# Designing a minibinder for Prp

The surface this binder covers is mostly helical, with exposed phenylalanines and small side chains bordered by charged residues. It belongs to the ribosomal processing cysteine protease Prp from a Spirochaetales bacterium.

Target sequence: MQGYRVIRVRASLAGNGCLQALEATGHAFRVASGYSPVCAAVTAFLRTAGELLGAEKELEVRVSAPEEGSFAMRVGEVPSHRVCRIQGITDFLLFGIQRLAEDAPEEVSFIFKEGE

Starting binder, 84 residues with three helices: MSEYYEVLDENVERSKERVREMVEEDGVELSEEELEAIEAELAEAFRRTFEARARIRERAGLPPGESAFREYLRLEGVDPASLN

Predicted complex (target, then binder):
């Protein structure tokens, strides 16, 4: 019955509230009988943030998916004129993941830690 | 401050695209009902994101440029320092 793997997301923010780092594992797993809506939602949030942040020309972003179901992202210093946009991307991502963890704690674990 | 809110529409549209990419990449045929369930979960998460941001900013009186998520964690009693 409880054969689901918990999707684990760890994230940290810089002092200005912009995403500094994020790591996620387990989000590519599917339930035996089909596609998990929660896993799909987490994956959609992660991929969206990675693409939007990676498209920022003035921002150093390193995104990797070393294995299926693994995702890691590190974000460099955000120029002051881009902070509002990156805060918006960050807030959307983190509230989205937090919401899923609150509604489906058996499927999503979200751990936040202070950045530098 | 318009950039903060403008990115929200971008996030919504890109997330819908990502669902279709995941289905194609996995090679799994999903029924229309299964696709609708995934999209409904995303729509609920989007609505909650809007509500959380609005609630936190109103409650905290945040100026432009301040992160609503950091204040959410503080108000909910999550102490980032406790993770060190």
């Amino acid at each position: 019955m409880q054969g689901y793997r918990v999707i684990r997301v760890r994230a940290s923010l810089a002092g200005n509230g912009c995403l500094q780092a994020l790591e996620a594992t387990g989000h590519a797993f599917r339930v035996a009988s089909g596609y998990s809506p929660v896993c799909a939602a987490v994956t959609a949030f992660l991929r969206t943030a990675g693409e939007l942040l990676g498209a920022e020309k003035e921002l150093e972003v390193r995104v990797s998916a070393p294995e299926e179901g693994s995702f890691a992202m590190r974000v460099g210093e955000v120029p002051s004129h881009r902070v509002c946009r990156i805060q918006g991307i960050t807030d959307f991502l983190l509230f989205g993941i937090q919401r899923l963890a609150e509604d489906a704690p058996e499927e999503v674990s979200f751990i936040f830690k202070e950045g530098e | 401050m318009s950039e903060y809110y403008e990115v929200l529409d971008e996030n919504v549209e890109r997330s819908k695209e990502r669902v279709r990419e995941m289905v194609e990449e996995d090679g799994v045929e999903l029924s229309e009902e299964e696709l609708e369930a995934i999209e409904a979960e995303l729509a609920e998460a989007f609505r909650r994101t809007f509500e959380a941001r609005a609630r936190i900013r109103e409650r905290a009186g945040l100026p432009p440029g301040e992160s609503a998520f950091r204040e959410y964690l503080r108000l909910e009693g999550v102490d980032p320092a406790s993770l060190n």

All structures and binding effects here are computed, not measured. Each candidate is made from, and compared with, the best design so far, called the baseline. Mutations are always in the binder and carry forward only where stated.

## Glu10→Arg

Glu10, on helix 1, forms a salt bridge with target Arg85. Would arginine tighten or loosen the grip on the target?

Loosen it, the prediction says, leaving no reliable pose. Replacing attraction with repulsion is the likely cause.

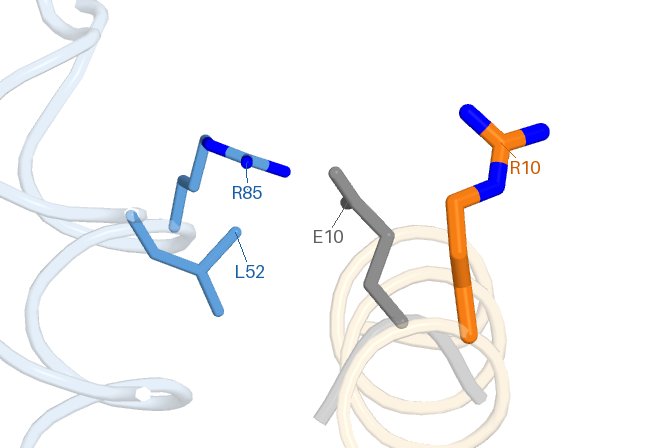
Glu10→Arg near target Leu52 and Arg85, with the old side chain gray, the new orange and target residues blue. Here and below, any dashes link polar atoms that lie close in one sampled model; the discussion ignores those that don't recur across predictions.

## Val7→Arg

Val7, on helix 1, rests against target Arg85, Gly88 and Ile89. Is there any binding penalty from arginine?

Yes, a predicted penalty, and the binder's placement becomes uncertain. A long, positive side chain probably fits poorly in this snug spot beside target Arg85.

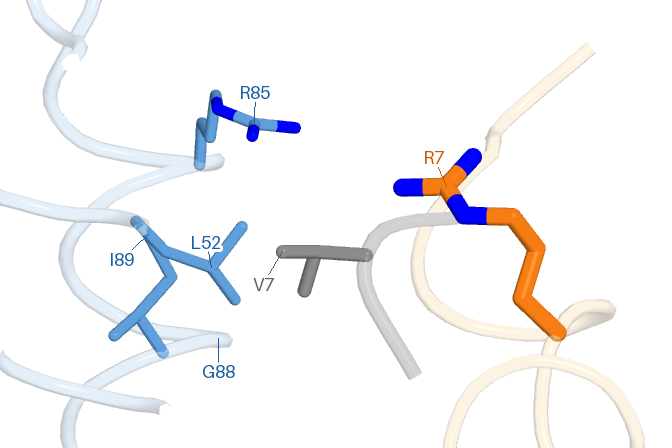
Val7→Arg overlaid on the baseline pose, with target Leu52, Arg85, Gly88 and Ile89.

## Glu10→Ile

What would you expect isoleucine to do to binding in place of Glu10, the partner of target Arg85?

Probably weaken it. No dependable complex is predicted. Isoleucine is uncharged, which suggests that losing the salt bridge is costly even without repulsion.

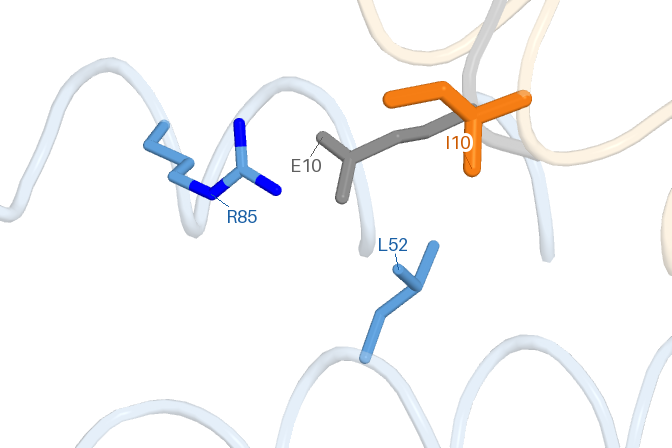
Glu10→Ile near target Leu52 and Arg85.

## Tyr4→Arg

Tyr4, on helix 1, lies over target Gln87 and Gly88 and hydrogen-bonds to Asp91. Hypothetically, would arginine make binding worse or better?

Worse, as modelled, with no trustworthy pose. Arginine could in principle pair with aspartate, but apparently cannot replace the ring's fit.

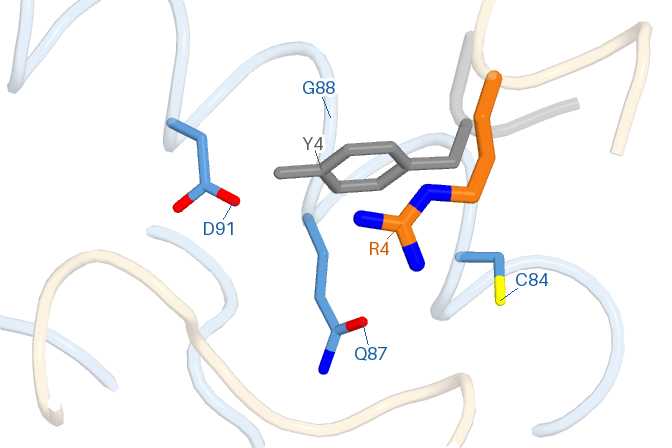
Tyr4→Arg near target Cys84, Gln87, Gly88 and Asp91.

## Asp26→Glu and Phe69→Leu

Asp26, on helix 1, hydrogen-bonds to target Tyr35. Phe69, on helix 3, nestles among target Leu94, Phe95, Phe110 and Phe112. Would glutamate and leucine, respectively, tighten or loosen the grip?

Loosen it, by prediction, with no convincing placement. Leucine may underfill the hydrophobic pocket, but neither mutation is tested alone.

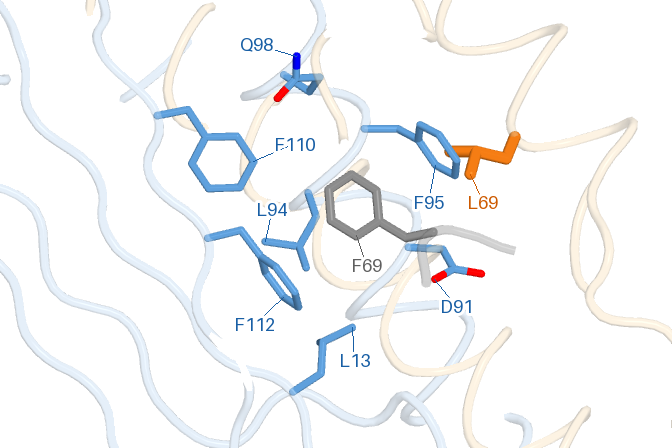
Phe69→Leu overlaid on the baseline pose, near target Leu94, Phe95, Phe110 and Phe112.

## Ile56→Val

Ile56, on helix 2, only grazes target Phe95. Any binding penalty from valine?

None; it is a predicted bonus, and this candidate becomes the baseline. Valine settles against target Phe95, while binder Glu10 gains contact with target Leu52. The smaller side chain may let the helix seat better.

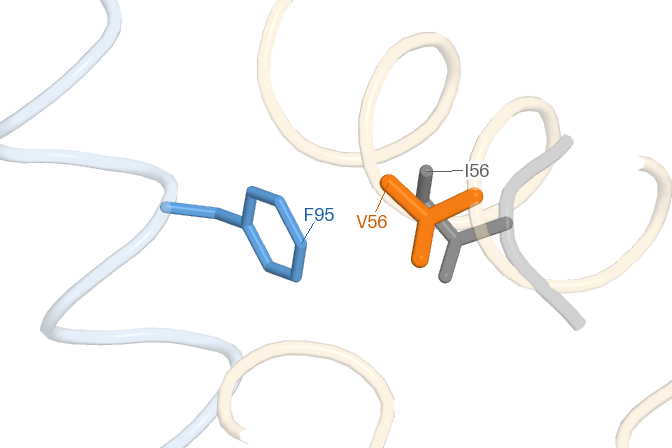
Ile56→Val beside target Phe95.

## Ala45→Ile

Ala45, on helix 2, touches target Phe45 and Leu100. What, if anything, should isoleucine do to binding strength?

Weaken it greatly, according to the prediction. Isoleucine keeps both contacts and adds target Arg99, while binder Thr49 loses its hydrogen bond to target Gly96's backbone. The helix may shift, but these contacts do not explain so large a loss.

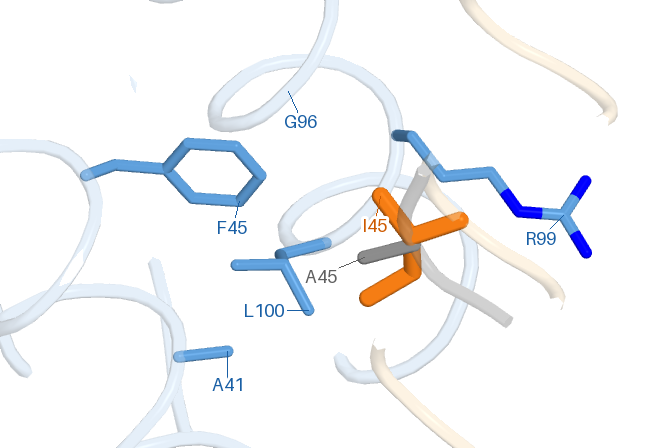
Ala45→Ile near target Ala41, Phe45, Gly96, Arg99 and Leu100.

## Arg18→Val and Arg53→Ile

Arg18, on helix 1, touches target Arg47 and pairs with Glu51. Arg53, on helix 2, leans on target Phe95. Would valine at 18 and isoleucine at 53 make binding worse or better?

Better, as computed, and both join the baseline. Val18 meets target Ala44 and Arg47, and Ile53 meets target Asp91 and Phe95. Compact nonpolar groups plausibly suit these patches enough to offset the lost salt bridge, though their contributions cannot be separated.

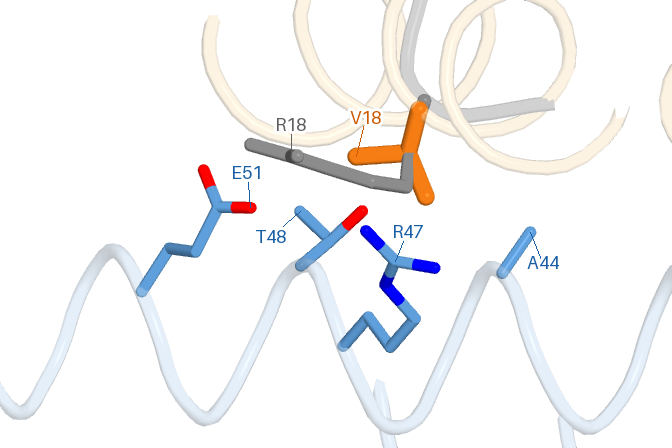
Arg18→Val near target Ala44, Arg47, Thr48 and Glu51.

## Arg48→Tyr

Arg48, on helix 2, forms salt bridges with target Glu102 and Asp103 but sits against positively charged Arg99. Would tyrosine tighten or loosen the grip?

Neither, in the prediction. Tyrosine contacts target Phe95 and Arg99 and hydrogen-bonds to Glu102. New packing and reduced repulsion may balance the lost bridges.

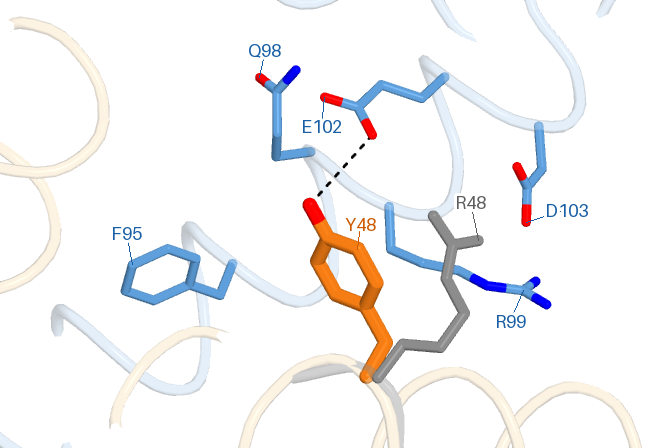
Arg48→Tyr near target Phe95, Arg99, Glu102 and Asp103.

## Asn84→Thr

Asn84, at the binder's tail, just brushes target Ser109 and Phe110. Does threonine bring a binding penalty?

None is predicted, and no bonus either. Threonine makes no lasting target contact, so this position probably contributes little.

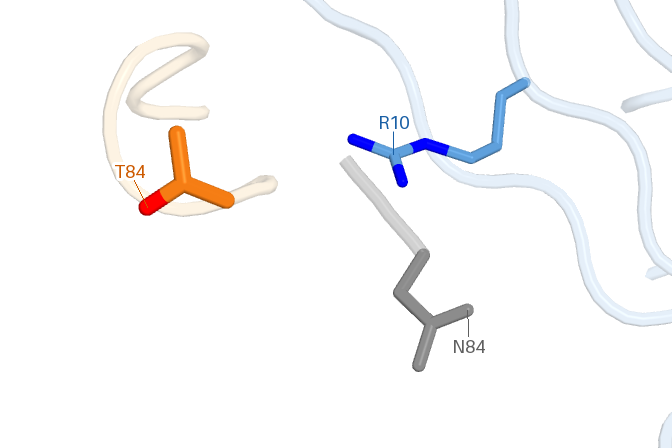
Asn84→Thr near target Arg10, with the old binder overlaid on the new pose.

## Thr49→Phe

Thr49, on helix 2, touches target Phe92 and Phe95 and hydrogen-bonds to Gly96's backbone. What would you expect phenylalanine to do to binding?

It is expected to weaken it. The ring contacts target Asp91, Phe92 and Phe95, but the hydrogen bond disappears, and binder Glu41 and Ala45 lose target Leu100. The bulk may displace the helix.

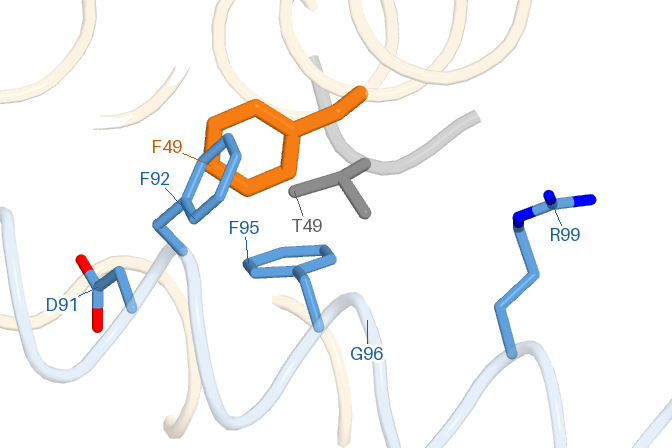
Thr49→Phe near target Asp91, Phe92, Phe95 and Gly96.

## Asn11→Leu and Phe69→Lys

Asn11, on helix 1, touches target Leu52 and Phe92, while Phe69 fills the hydrophobic pocket. Hypothetically, would leucine at 11 with lysine at 69 bind worse or better?

Worse, by prediction. Leu11 adds target Thr48 and Ile89, but Lys69 leaves the pocket's aromatic residues and touches only target Leu13. Lost pocket packing seems the likelier cause, though it is not isolated.

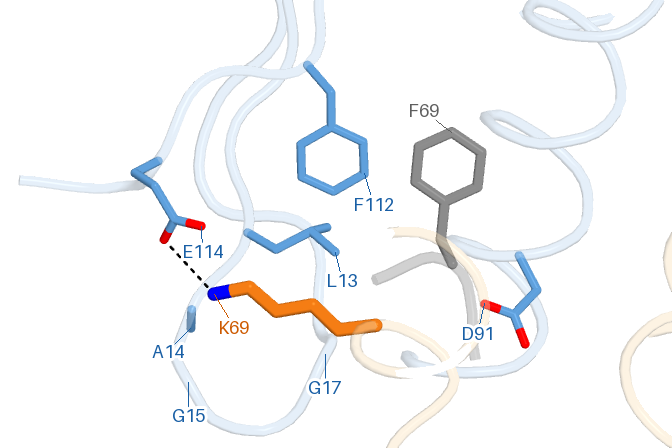
Phe69→Lys near target Leu13, Asp91, Phe112 and Glu114.

## Tyr72→Arg

Tyr72, on helix 3, rests on target Phe95 and hydrogen-bonds to Arg99 and Glu102. Would arginine tighten or loosen the predicted grip?

Neither, likely. Arginine lies along target Phe95 and Gln98 and forms a salt bridge with Glu102, apparently doing much the same job.

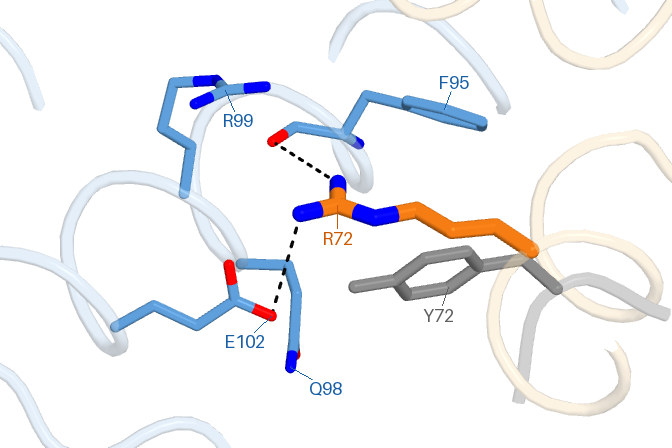
Tyr72→Arg near target Phe95, Gln98, Arg99 and Glu102.

## Ser15→Phe

Ser15, on helix 1, hydrogen-bonds to target Thr48. Any binding penalty from phenylalanine?

Yes, a computed penalty. The ring reaches target Ala44, Phe45 and Phe92, but the hydrogen bond goes, as does binder Glu3's salt bridge to target Arg82. The space may suit only a small residue.

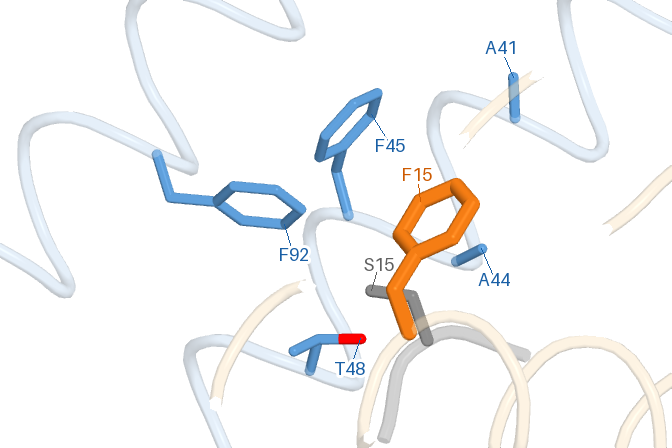
Ser15→Phe near target Ala44, Phe45, Thr48 and Phe92.

## Ser15→Leu and Ile53→Val

Ser15 bonds to target Thr48, and Ile53 contacts target Asp91 and Phe95. What should leucine and valine, respectively, do to predicted binding?

Probably weaken it. Leu15 trades the hydrogen bond for contact with target Ala44, Phe45 and Phe92, while Val53 keeps only Phe95. The resemblance to Ser15→Phe suggests trouble at 15, although valine may contribute.

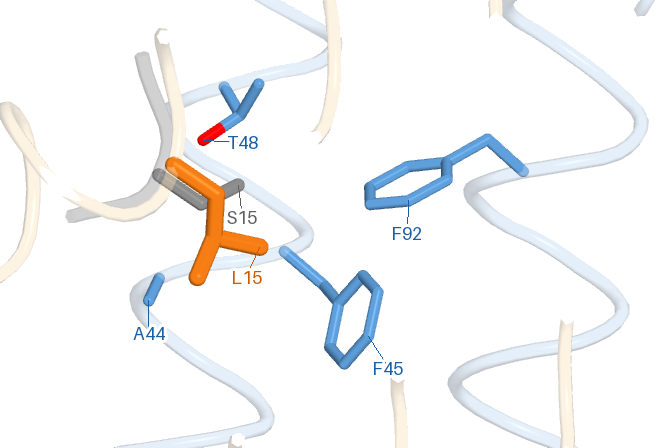
Ser15→Leu near target Ala44, Phe45, Thr48 and Phe92.

## Glu10→Asp

In this baseline, Glu10 touches target Leu52 besides pairing with Arg85. Would aspartate make binding worse or better?

Worse, as modelled. The salt bridge survives, but the Leu52 contact does not, suggesting that glutamate's length matters alongside its charge.

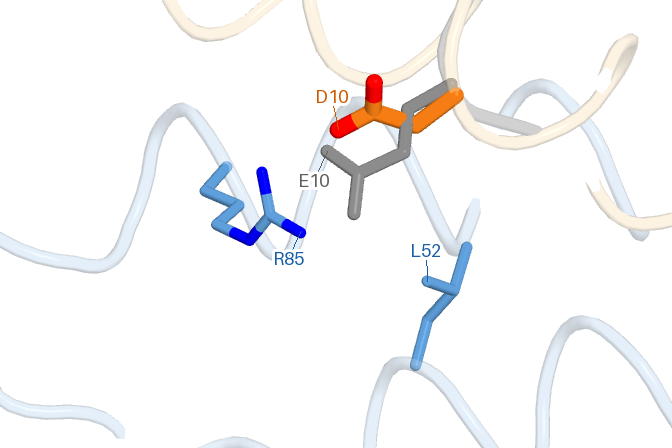
Glu10→Asp near target Leu52 and Arg85.

## Asp26→Phe

Asp26 now touches target Phe29, pairs with Arg30 and hydrogen-bonds to Tyr35. Would phenylalanine tighten or loosen the grip?

Neither, the prediction suggests. The ring keeps only target Phe29, and aromatic packing perhaps compensates for the lost polar bonds.

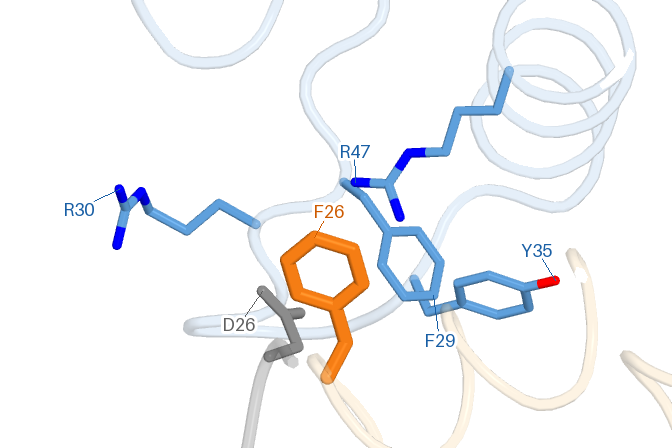
Asp26→Phe near target Phe29, Arg30, Tyr35 and Arg47.

## Ala45→Ile

Ala45 still touches target Phe45 and Leu100, in a baseline that now includes Val18 and Ile53. Any binding penalty from isoleucine?

None; it is a large predicted bonus, and the mutation is kept. Isoleucine sits against target Ala41 and Phe45, whereas earlier it contacted Phe45, Arg99 and Leu100. The two baselines differ only at 18 and 53, so those mutations presumably let the binder seat in a way that accommodates it.

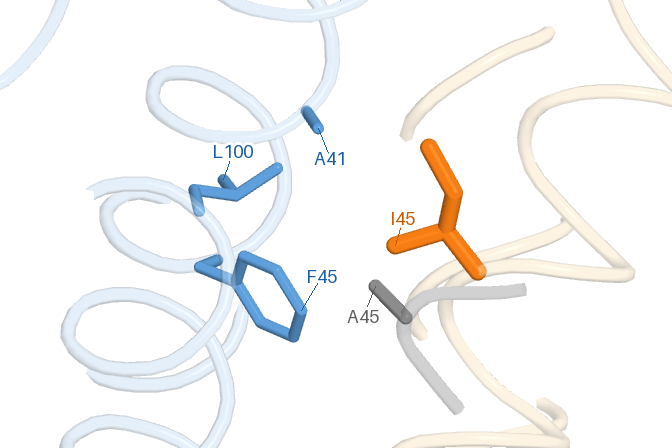
Ala45→Ile near target Ala41, Phe45 and Leu100.

## Met22→Leu

Met22, on helix 1, lies across target Ala40, Thr43, Ala44 and Arg47. What would you expect leucine to do to binding?

Probably nothing, as computed, so methionine stays. Leucine exchanges target Ala40 for Phe29 and keeps the rest, seemingly an even hydrophobic trade.

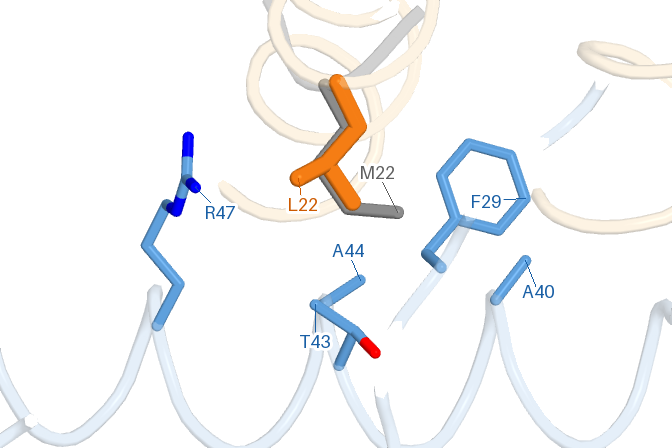
Met22→Leu near target Phe29, Ala40, Thr43, Ala44 and Arg47.

## What Prp wants from a binder

The best design carries Arg18→Val, Ala45→Ile, Arg53→Ile and Ile56→Val, and is predicted to bind far better than the starting binder.

Its sequence: MSEYYEVLDENVERSKEVVREMVEEDGVELSEEELEAIEAELAEIFRRTFEAIARVRERAGLPPGESAFREYLRLEGVDPASLN

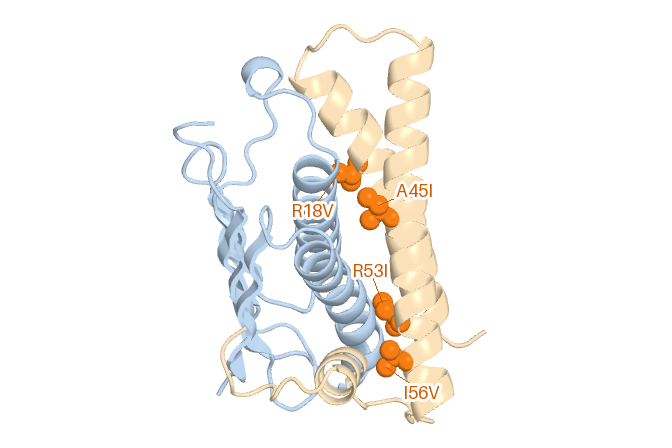
The final complex, with the target pale blue, the binder pale orange and mutated side chains as orange spheres.

The predictions favor compact, branched hydrophobic residues facing the target's Ala41, Ala44, Phe45, Phe92 and Phe95. In the binder, that means Val56, Val18 and Ile53 as a pair, and Ile45, which helps only with that pair present.

They also favor keeping binder Tyr4 and Val7 over target Gly88, Glu10 opposite target Arg85, and the small hydroxyl-bearing Ser15 and Thr49. Binder Phe69 appears to anchor the hydrophobic pocket, although that evidence comes from paired mutations. Binder positions 22, 26, 48, 72 and 84 each tolerate the substitution tried alone, without predicted gain.

The predictions argue against arginine at binder positions 4, 7 and 10, a shorter or uncharged residue at 10, and bulky hydrophobic groups at 15 and 49. Extra nonpolar contact appears to help only where the surrounding design leaves room for it.